# Mutating a minibinder against an archaeal nucleotidyltransferase domain protein

The binding site on this archaeal nucleotidyltransferase domain protein mixes aliphatic and aromatic side chains with many carboxylates. A binder must cover the nonpolar surface while leaving each charged group in reach of water or a polar partner. All structures here are models, and every effect on binding is predicted from them rather than measured.

Target sequence: MCGYQDYKQILNNFKQLLLGKYKDSLISLVLYGSVARGTAGAESDIDLLIILKDAPAVYYERLEPVIGIELKLRESALETTAPPIFSCIVLSKEEAMENRNIFLDMIDASIILYDKNNFFKNRLKELKNRLLQLGSKKVVLEDKTWYWNLKPDIAPGEVIEL

Starting 76-residue minibinder: MKIFSSEEFEDLVSKIKLLAKLARRPAARRKIEVLLEGKFKKMDPKSKEKLIEELKDVIDLEEDENGNFWFEVKKR

Predicted complex (target, then binder):
């Protein structure tokens, strides 16, 4: 089982390259998923959220520079044990202002690697408050997977928005 | 249409070959798709032919008459 400490150096190197590329446009870099929980296995990706002040609307324009940075790290590397592949989500600051379902995975176990003006830290706080307002419950299953029951007392026909 | 320098072309080939080694992971296949959307679709026809040939041992890459492409990573 692997966690943040096992990948701390490559994640810091990735952060520095992102800062060099994006400068003031980089708003947040967040590690989540099994690595952040300390439960990563051999088949686990390194799950990362990247928030940019402005991000291209076109999917491949948004992701291509991030892929280039990851591959640059791999080429300069370390052939002894290649790190897991990065699985990056890239959002604009505007998109990240909404309560998004993917943020639910980050509430209990995420590691904020970079966060201009506590932007994402505050977003998580606001999401936690919304979940409390709704009475949300985290339901942990026998296989240790979980889901959020957003409103246990939902009425017939009621629509929930995070 | 864009004419790529020799360095840019070799860099793209190297990146796709590296990702092809990892293509058992869905994320690696998706990264190949992103690079092809960003670069292959913008190439002149001669460069497209050259890229298909250079990658022949690691991926099957085809383009139809409408400029759409598809690829399949070869097993190792």

Initially, binder helix 1 sets Lys15, Leu18 and Leu19 against target Leu71, and Arg25 in the following loop pairs with target Glu43 and Asp45. Binder helix 2 covers target Tyr60, Leu63, Ile67 and Ile85, while its Lys31 and Lys39 form salt bridges with target Glu70 and Glu64, respectively. Each mutant is made from, and compared with, the best design so far, called the parent.

## R24Q/A27I

R24Q/A27I is predicted to be advantageous and becomes the parent. Binder Ala27 contacts target Ile85, whereas the larger Ile27 also reaches target Ser87. Binder position 24 has no persistent contact before or after. Elsewhere, binder Lys15 and Leu22 gain contacts with target Gly68 and Arg74, respectively, and binder Arg25 loses its packing against target Glu43. Fuller coverage by isoleucine plausibly helps, although neither mutation is tested alone.

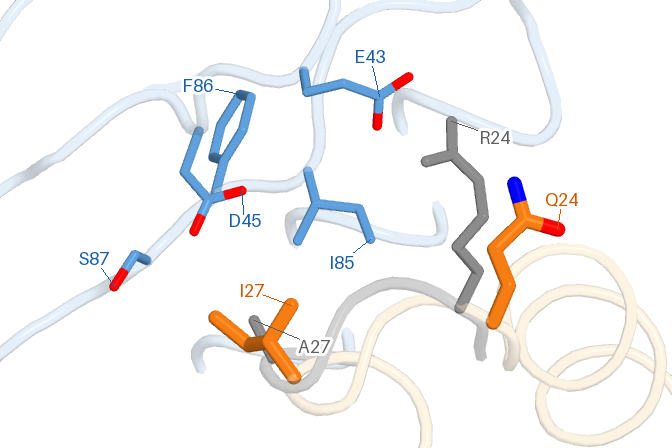
A27I and R24Q with target Glu43, Asp45, Ile85, Phe86 and Ser87, showing old side chains in gray, new ones in orange and target residues in blue. Each close-up shows one of several predicted models, with close polar atoms joined by dashes; the text follows the consensus of the predictions, so the two can differ.

## L18I/R25K

Predicted affinity increases with L18I/R25K, and both mutations are kept. In the parent, binder Leu18 lies against target Arg74; Ile18 also meets target Leu71 and Glu75. Binder Lys25 preserves the arginine's salt bridge to target Asp45 and hydrogen bond to the target Glu43 backbone. The β-branched isoleucine may fit the target helix better, but its share of the gain is unresolved.

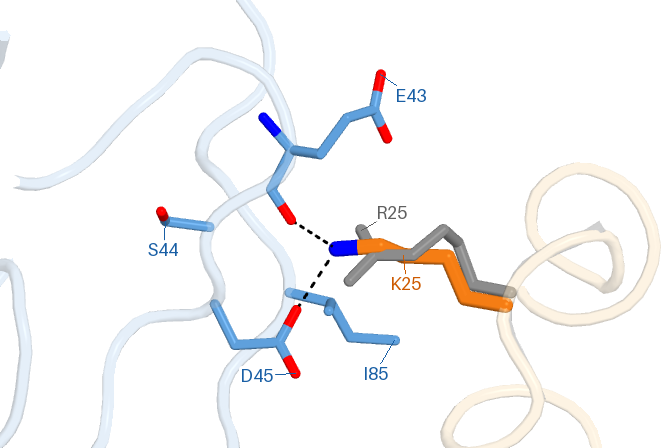
R25K with target Glu43, Ser44, Asp45 and Ile85.

## E37D

E37D is predicted to be advantageous and is carried forward. On binder helix 2, Glu37 rests against target Tyr60. Asp37 keeps that contact and adds packing and a hydrogen bond with target Tyr59, while binder Leu35 gains contact with target Glu64. Since the charge is unchanged, the shorter side chain probably places its carboxylate better beside the tyrosines.

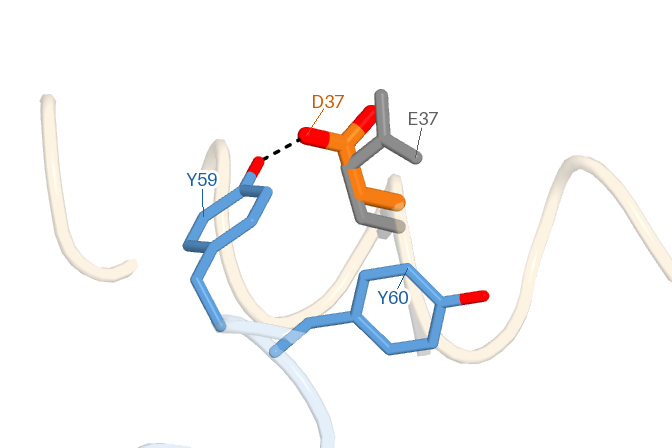
E37D with target Tyr59 and Tyr60.

## M1G/K15L

With M1G/K15L, predicted affinity decreases sharply, and the parent is retained. Binder Met1 has no lasting target contact, whereas Lys15 lies against target Leu71. The mutant cannot be placed reliably on the target, so its contacts are unknown. Location makes K15L the likelier cause, though this pair does not isolate it.

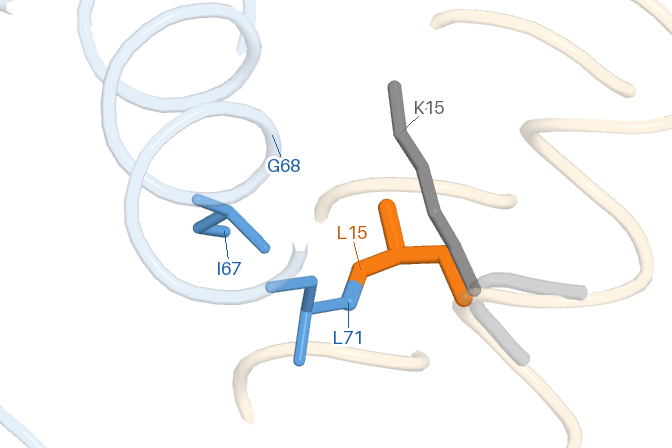
K15L with target Ile67, Gly68 and Leu71.

## K15L/K31L

K15L/K31L is predicted to be severely damaging and is discarded. Besides replacing binder Lys15 next to target Leu71, it removes binder Lys31, which spans target Ile67 and Ile85, pairs with Glu70 and hydrogen-bonds to the Phe86 backbone. Leucine can supply neither polar interaction. No dependable binding mode emerges, and either mutation could be responsible.

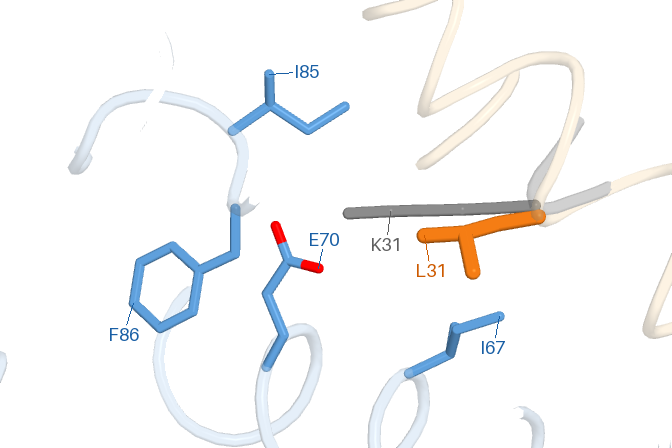
K31L, laid onto the parent's pose, with target Ile67, Glu70, Ile85 and Phe86.

## K17R/Q24R

K17R/Q24R is predicted to be tolerated but offers no clear gain, so the parent stands. Neither binder position, 17 in helix 1 or 24 in the loop, engages the target consistently before or after mutation, which may explain the neutral result. Binder Lys25 gains contact with target Ile85 without evident benefit.

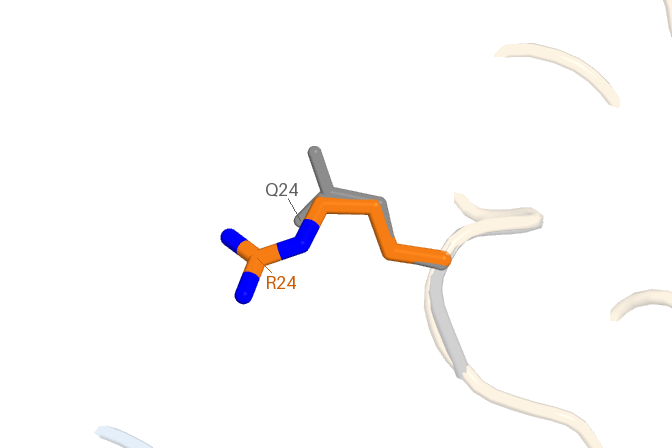
Q24R, with no target residue near enough to be drawn.

## K15F/V34Y

Predicted affinity decreases greatly for K15F/V34Y, which is not kept. In the parent, binder Val34 sits among target Tyr59, Tyr60, Leu63, Glu64 and Ile67, where a tyrosine ring may be too large. Phenylalanine at binder position 15 also removes a charge beside target Leu71. The mutant's placement is uncertain, leaving both explanations open.

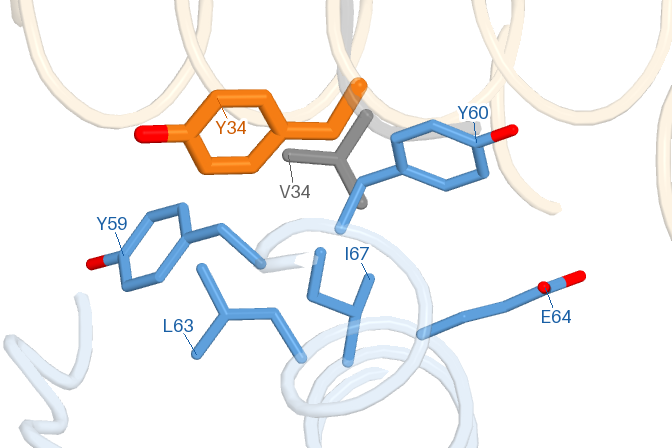
V34Y with target Tyr59, Tyr60, Leu63, Glu64 and Ile67.

## K15R/L19Y

K15R/L19Y is predicted to be strongly damaging and is rejected. Both original binder residues contact target Leu71, but the mutant sits differently. Its Arg15 meets target Leu63 and Ile67 and hydrogen-bonds to the Cys88 backbone; its Tyr19 meets target Ile67 and Leu71 and hydrogen-bonds to Glu70. The larger side chains may not fit the original arrangement, and the new bonds apparently do not compensate.

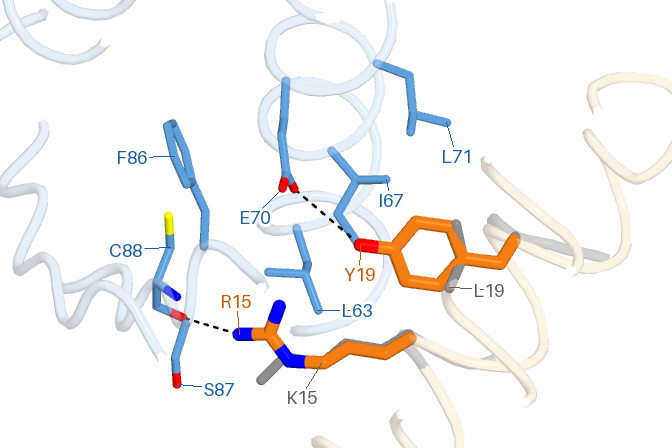
K15R/L19Y, with the parent laid onto the new pose, near target Leu63, Ile67, Glu70, Leu71 and Cys88.

## K25R/V34D

A large decrease in predicted affinity rules out K25R/V34D. Both lysine and arginine at binder position 25 engage target Glu43 and Asp45 in earlier designs, so suspicion falls on V34D. It would put a carboxylate against target Leu63 and Ile67 and near the like charge of Glu64. This remains an inference, since the mutant yields no reliable complex.

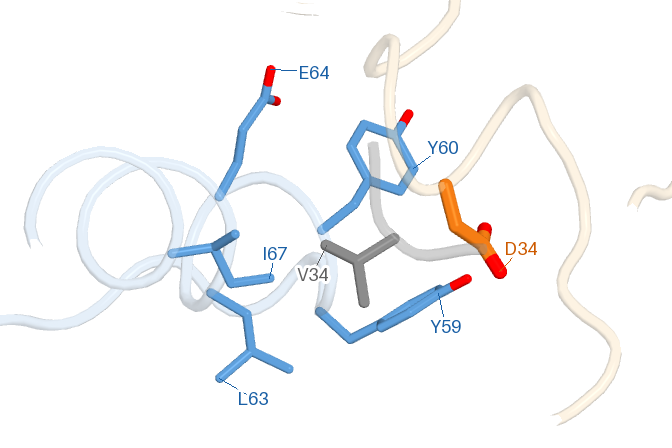
V34D, laid onto the parent's pose, with target Tyr59, Tyr60, Leu63, Glu64 and Ile67.

## K15L

K15L alone is predicted to be severely damaging, and the parent stays. The binder again has no well-defined placement, so this mutation could account for the losses in both earlier pairs containing it. The contact between binder Lys15 and target Leu71 does not explain the result, because leucine should suit a nonpolar neighbor. Lysine's charge may complement the acidic site, or its flexibility may matter.

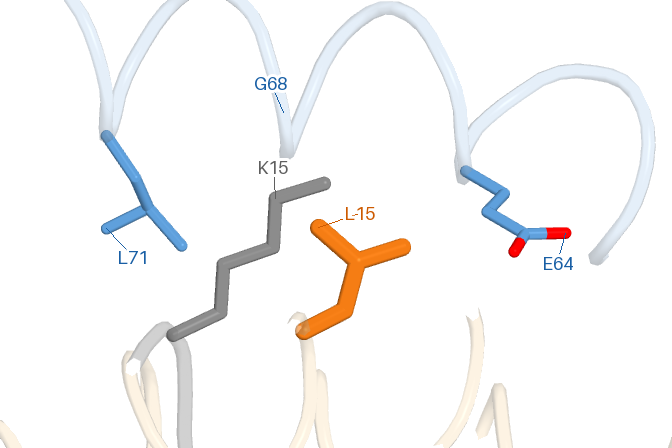
K15L with target Glu64, Gly68 and Leu71.

## K25N/L35K

Predicted affinity decreases steeply with K25N/L35K, which is set aside. Neutral asparagine cannot reproduce the salt bridge from binder Lys25 to target Asp45. Binder Leu35 lies against target Glu64 and Ile67, where lysine might pair with the acid but would bring charge onto nonpolar surface. The modeled complex is too uncertain to distinguish these effects.

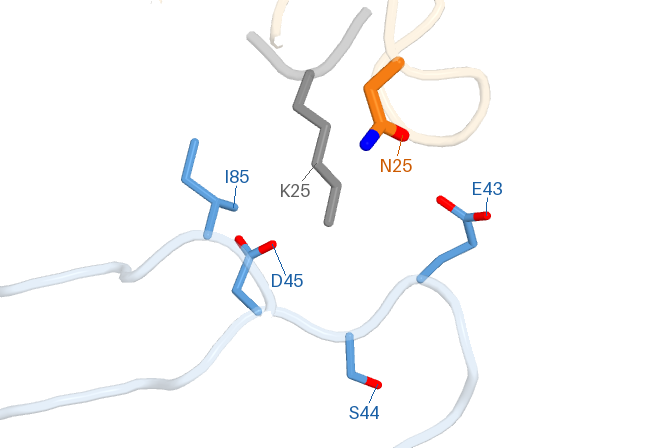
K25N, laid onto the parent's pose, with target Glu43, Ser44, Asp45 and Ile85.

## S14N/I27V

S14N/I27V leaves predicted affinity essentially unchanged and is not adopted. Binder Asn14 loses the hydrogen bond that serine makes with target Glu75, while binder Val27 keeps isoleucine's contacts with target Ile85 and Ser87. The bond therefore appears dispensable, and a smaller branched side chain seems sufficient at position 27.

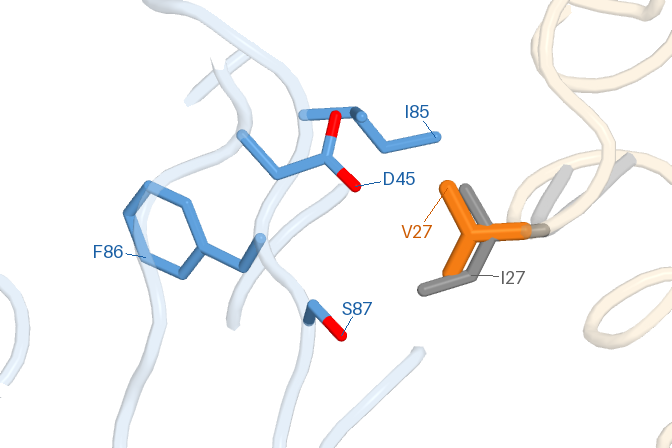
I27V with target Asp45, Ile85, Phe86 and Ser87.

## D37W/K42F

D37W/K42F is predicted to be highly damaging and is dropped. Binder Trp37 still meets target Tyr60 but loses aspartate's packing and hydrogen bond with target Tyr59. Further along helix 2, binder Lys42 grazes target Tyr60, whereas Phe42 has no stable contact. Binder Leu35 also loses target Glu64. The contacts gained through E37D thus disappear, which plausibly contributes to the decline.

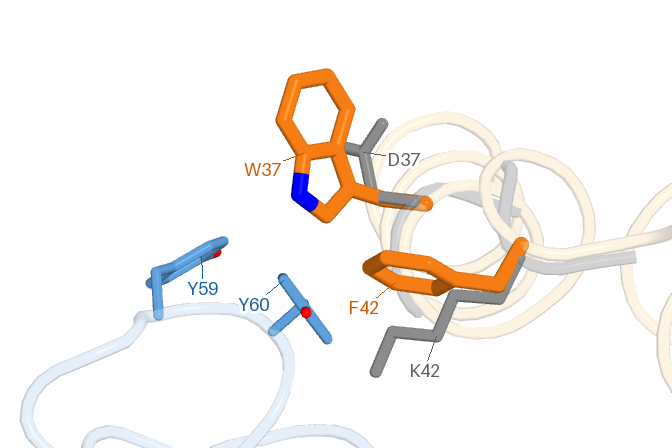
D37W/K42F with target Tyr59 and Tyr60.

## K25R/D37Q

For K25R/D37Q, predicted affinity decreases sharply, and the parent is retained. Binder Arg25 keeps lysine's bonds to target Asp45 and the Glu43 backbone. Binder Gln37 contacts target Tyr60 but no longer Tyr59. This suggests that the longer, neutral amide replaces aspartate poorly, although a cost from K25R is not excluded.

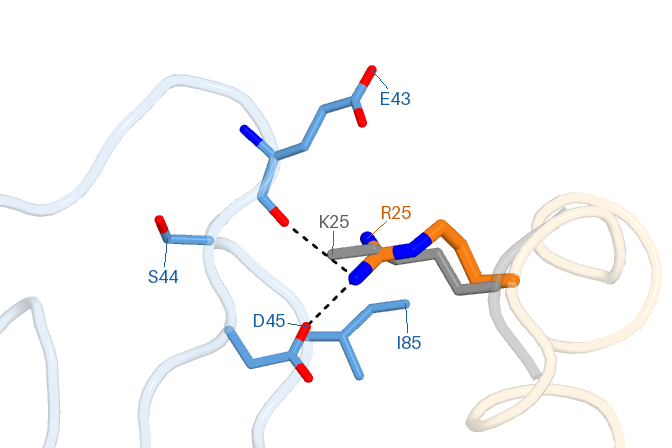
K25R with target Glu43, Ser44, Asp45 and Ile85.

## A28P/E33H

A28P/E33H is predicted to be very damaging and is discarded. Binder Ala28 and Glu33 only brush target Ile85 and Tyr59, respectively, and the mutant cannot be positioned with confidence, so contacts explain little. Proline may distort the beginning of helix 2, while histidine alters its charge.

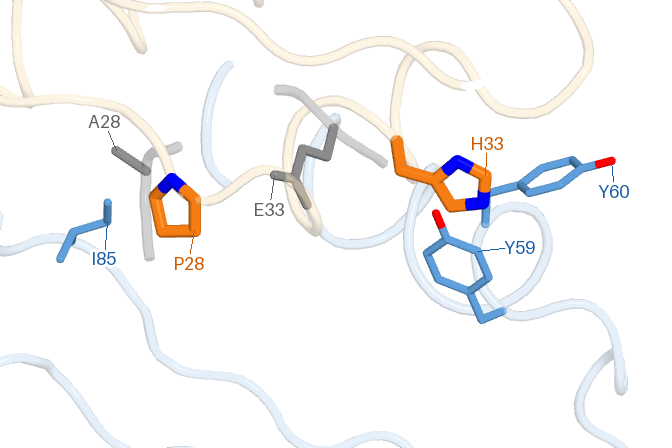
A28P/E33H, laid onto the parent's pose, with target Tyr59, Tyr60 and Ile85.

## K25N/D37K

Predicted affinity decreases greatly with K25N/D37K, and neither mutation is kept. The binder loses the positive charge that pairs with target Asp45, and its short acid beside target Tyr59 and Tyr60 becomes a long base. Either change might explain why no convincing complex is modeled.

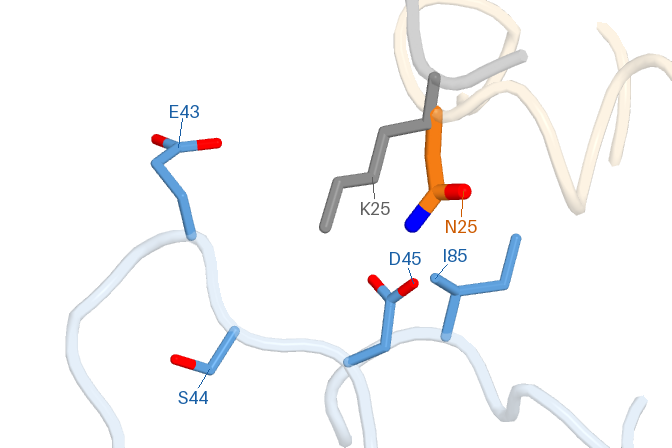
K25N, laid onto the parent's pose, with target Glu43, Ser44, Asp45 and Ile85.

## I27R/E33D

I27R/E33D is predicted to be severely damaging and is rejected. Binder Ile27 covers target Ile85 and Ser87, a patch that may accommodate long, charged arginine poorly. E33D shortens a binder side chain in marginal contact with target Tyr59. Without a reliable bound structure, the two effects cannot be separated.

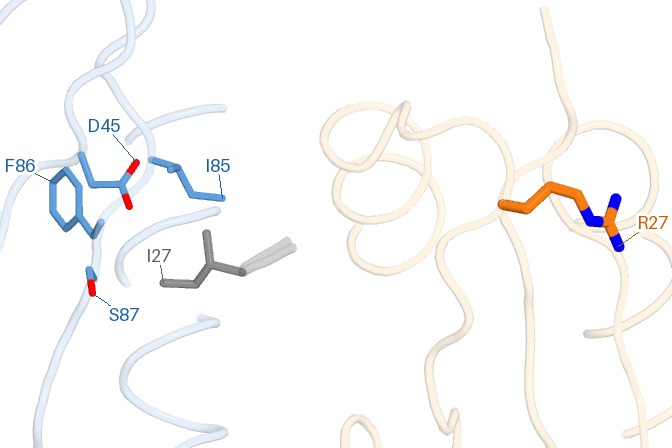
I27R, laid onto the parent's pose, with target Asp45, Ile85, Phe86 and Ser87.

## K25N/L35Y

K25N/L35Y brings a large decrease in predicted affinity and is not carried forward. The binder shifts: its residue 25 leaves target Glu43 and Asp45 to hydrogen-bond with Glu75. Its residue 35 leaves target Glu64 and Ile67 for Ile85 and a hydrogen bond to the Phe86 backbone. The missing salt bridge, the added bulk or both may disfavor the original arrangement.

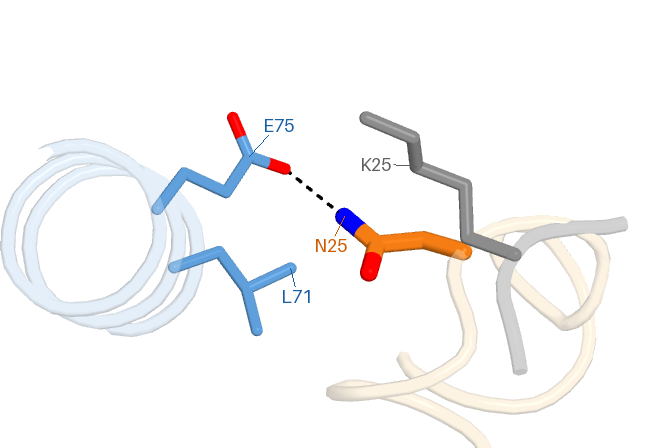
K25N, with the parent laid onto the new pose, near target Leu71 and Glu75.

## E63V

E63V is predicted to be tolerated, with no clear advantage over the parent, which stays. Binder position 63 lies in a strand and makes no sustained target contact as either residue. The hydrogen bond from binder Ser14 to target Glu75 disappears, again suggesting that it contributes little.

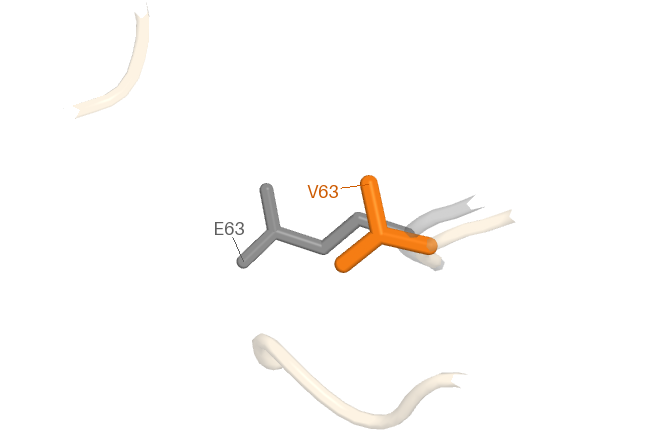
E63V, with no target residue near enough to be drawn.

## L18I/R24Q/R25K/A27I/E37D

The best design overall carries L18I/R24Q/R25K/A27I/E37D. Its predicted affinity is far higher than that of the starting minibinder, and its interface is modeled with confidence.

Final sequence: MKIFSSEEFEDLVSKIKILAKLAQKPIARRKIEVLLDGKFKKMDPKSKEKLIEELKDVIDLEEDENGNFWFEVKKR

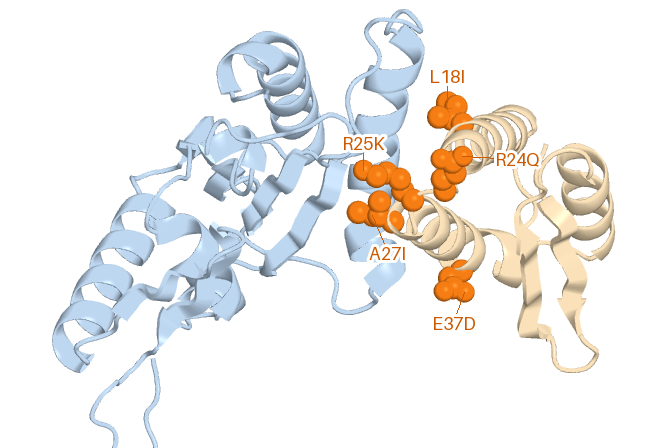
The final complex, with the target in pale blue, the binder in pale orange and side chains that differ from the start as orange spheres.

## What the predictions favor

The predictions favor aliphatic side chains over the target's nonpolar surface: binder Ile18 and Leu19 at target Leu71, isoleucine or valine at binder position 27 against target Ile85, and binder Val34 and Leu35 around target Ile67.

Polar partners complete the modeled interface. Binder Lys25, Lys31 and Lys39 pair with target Asp45, Glu70 and Glu64, respectively, although Lys39 is untested. Single mutations give the firmest evidence, favoring aspartate over glutamate at binder position 37, beside target Tyr59, and lysine over leucine at binder position 15. Binder positions 14, 17, 24 and 63 appear more permissive.

The clearest mutation to avoid is K15L. Double mutants also argue, less directly, against removing the binder's positive charge at 25 or 31, placing aromatic or charged residues at 34 or 35, enlarging residue 37, introducing arginine at 27 or proline at 28, and replacing Glu33.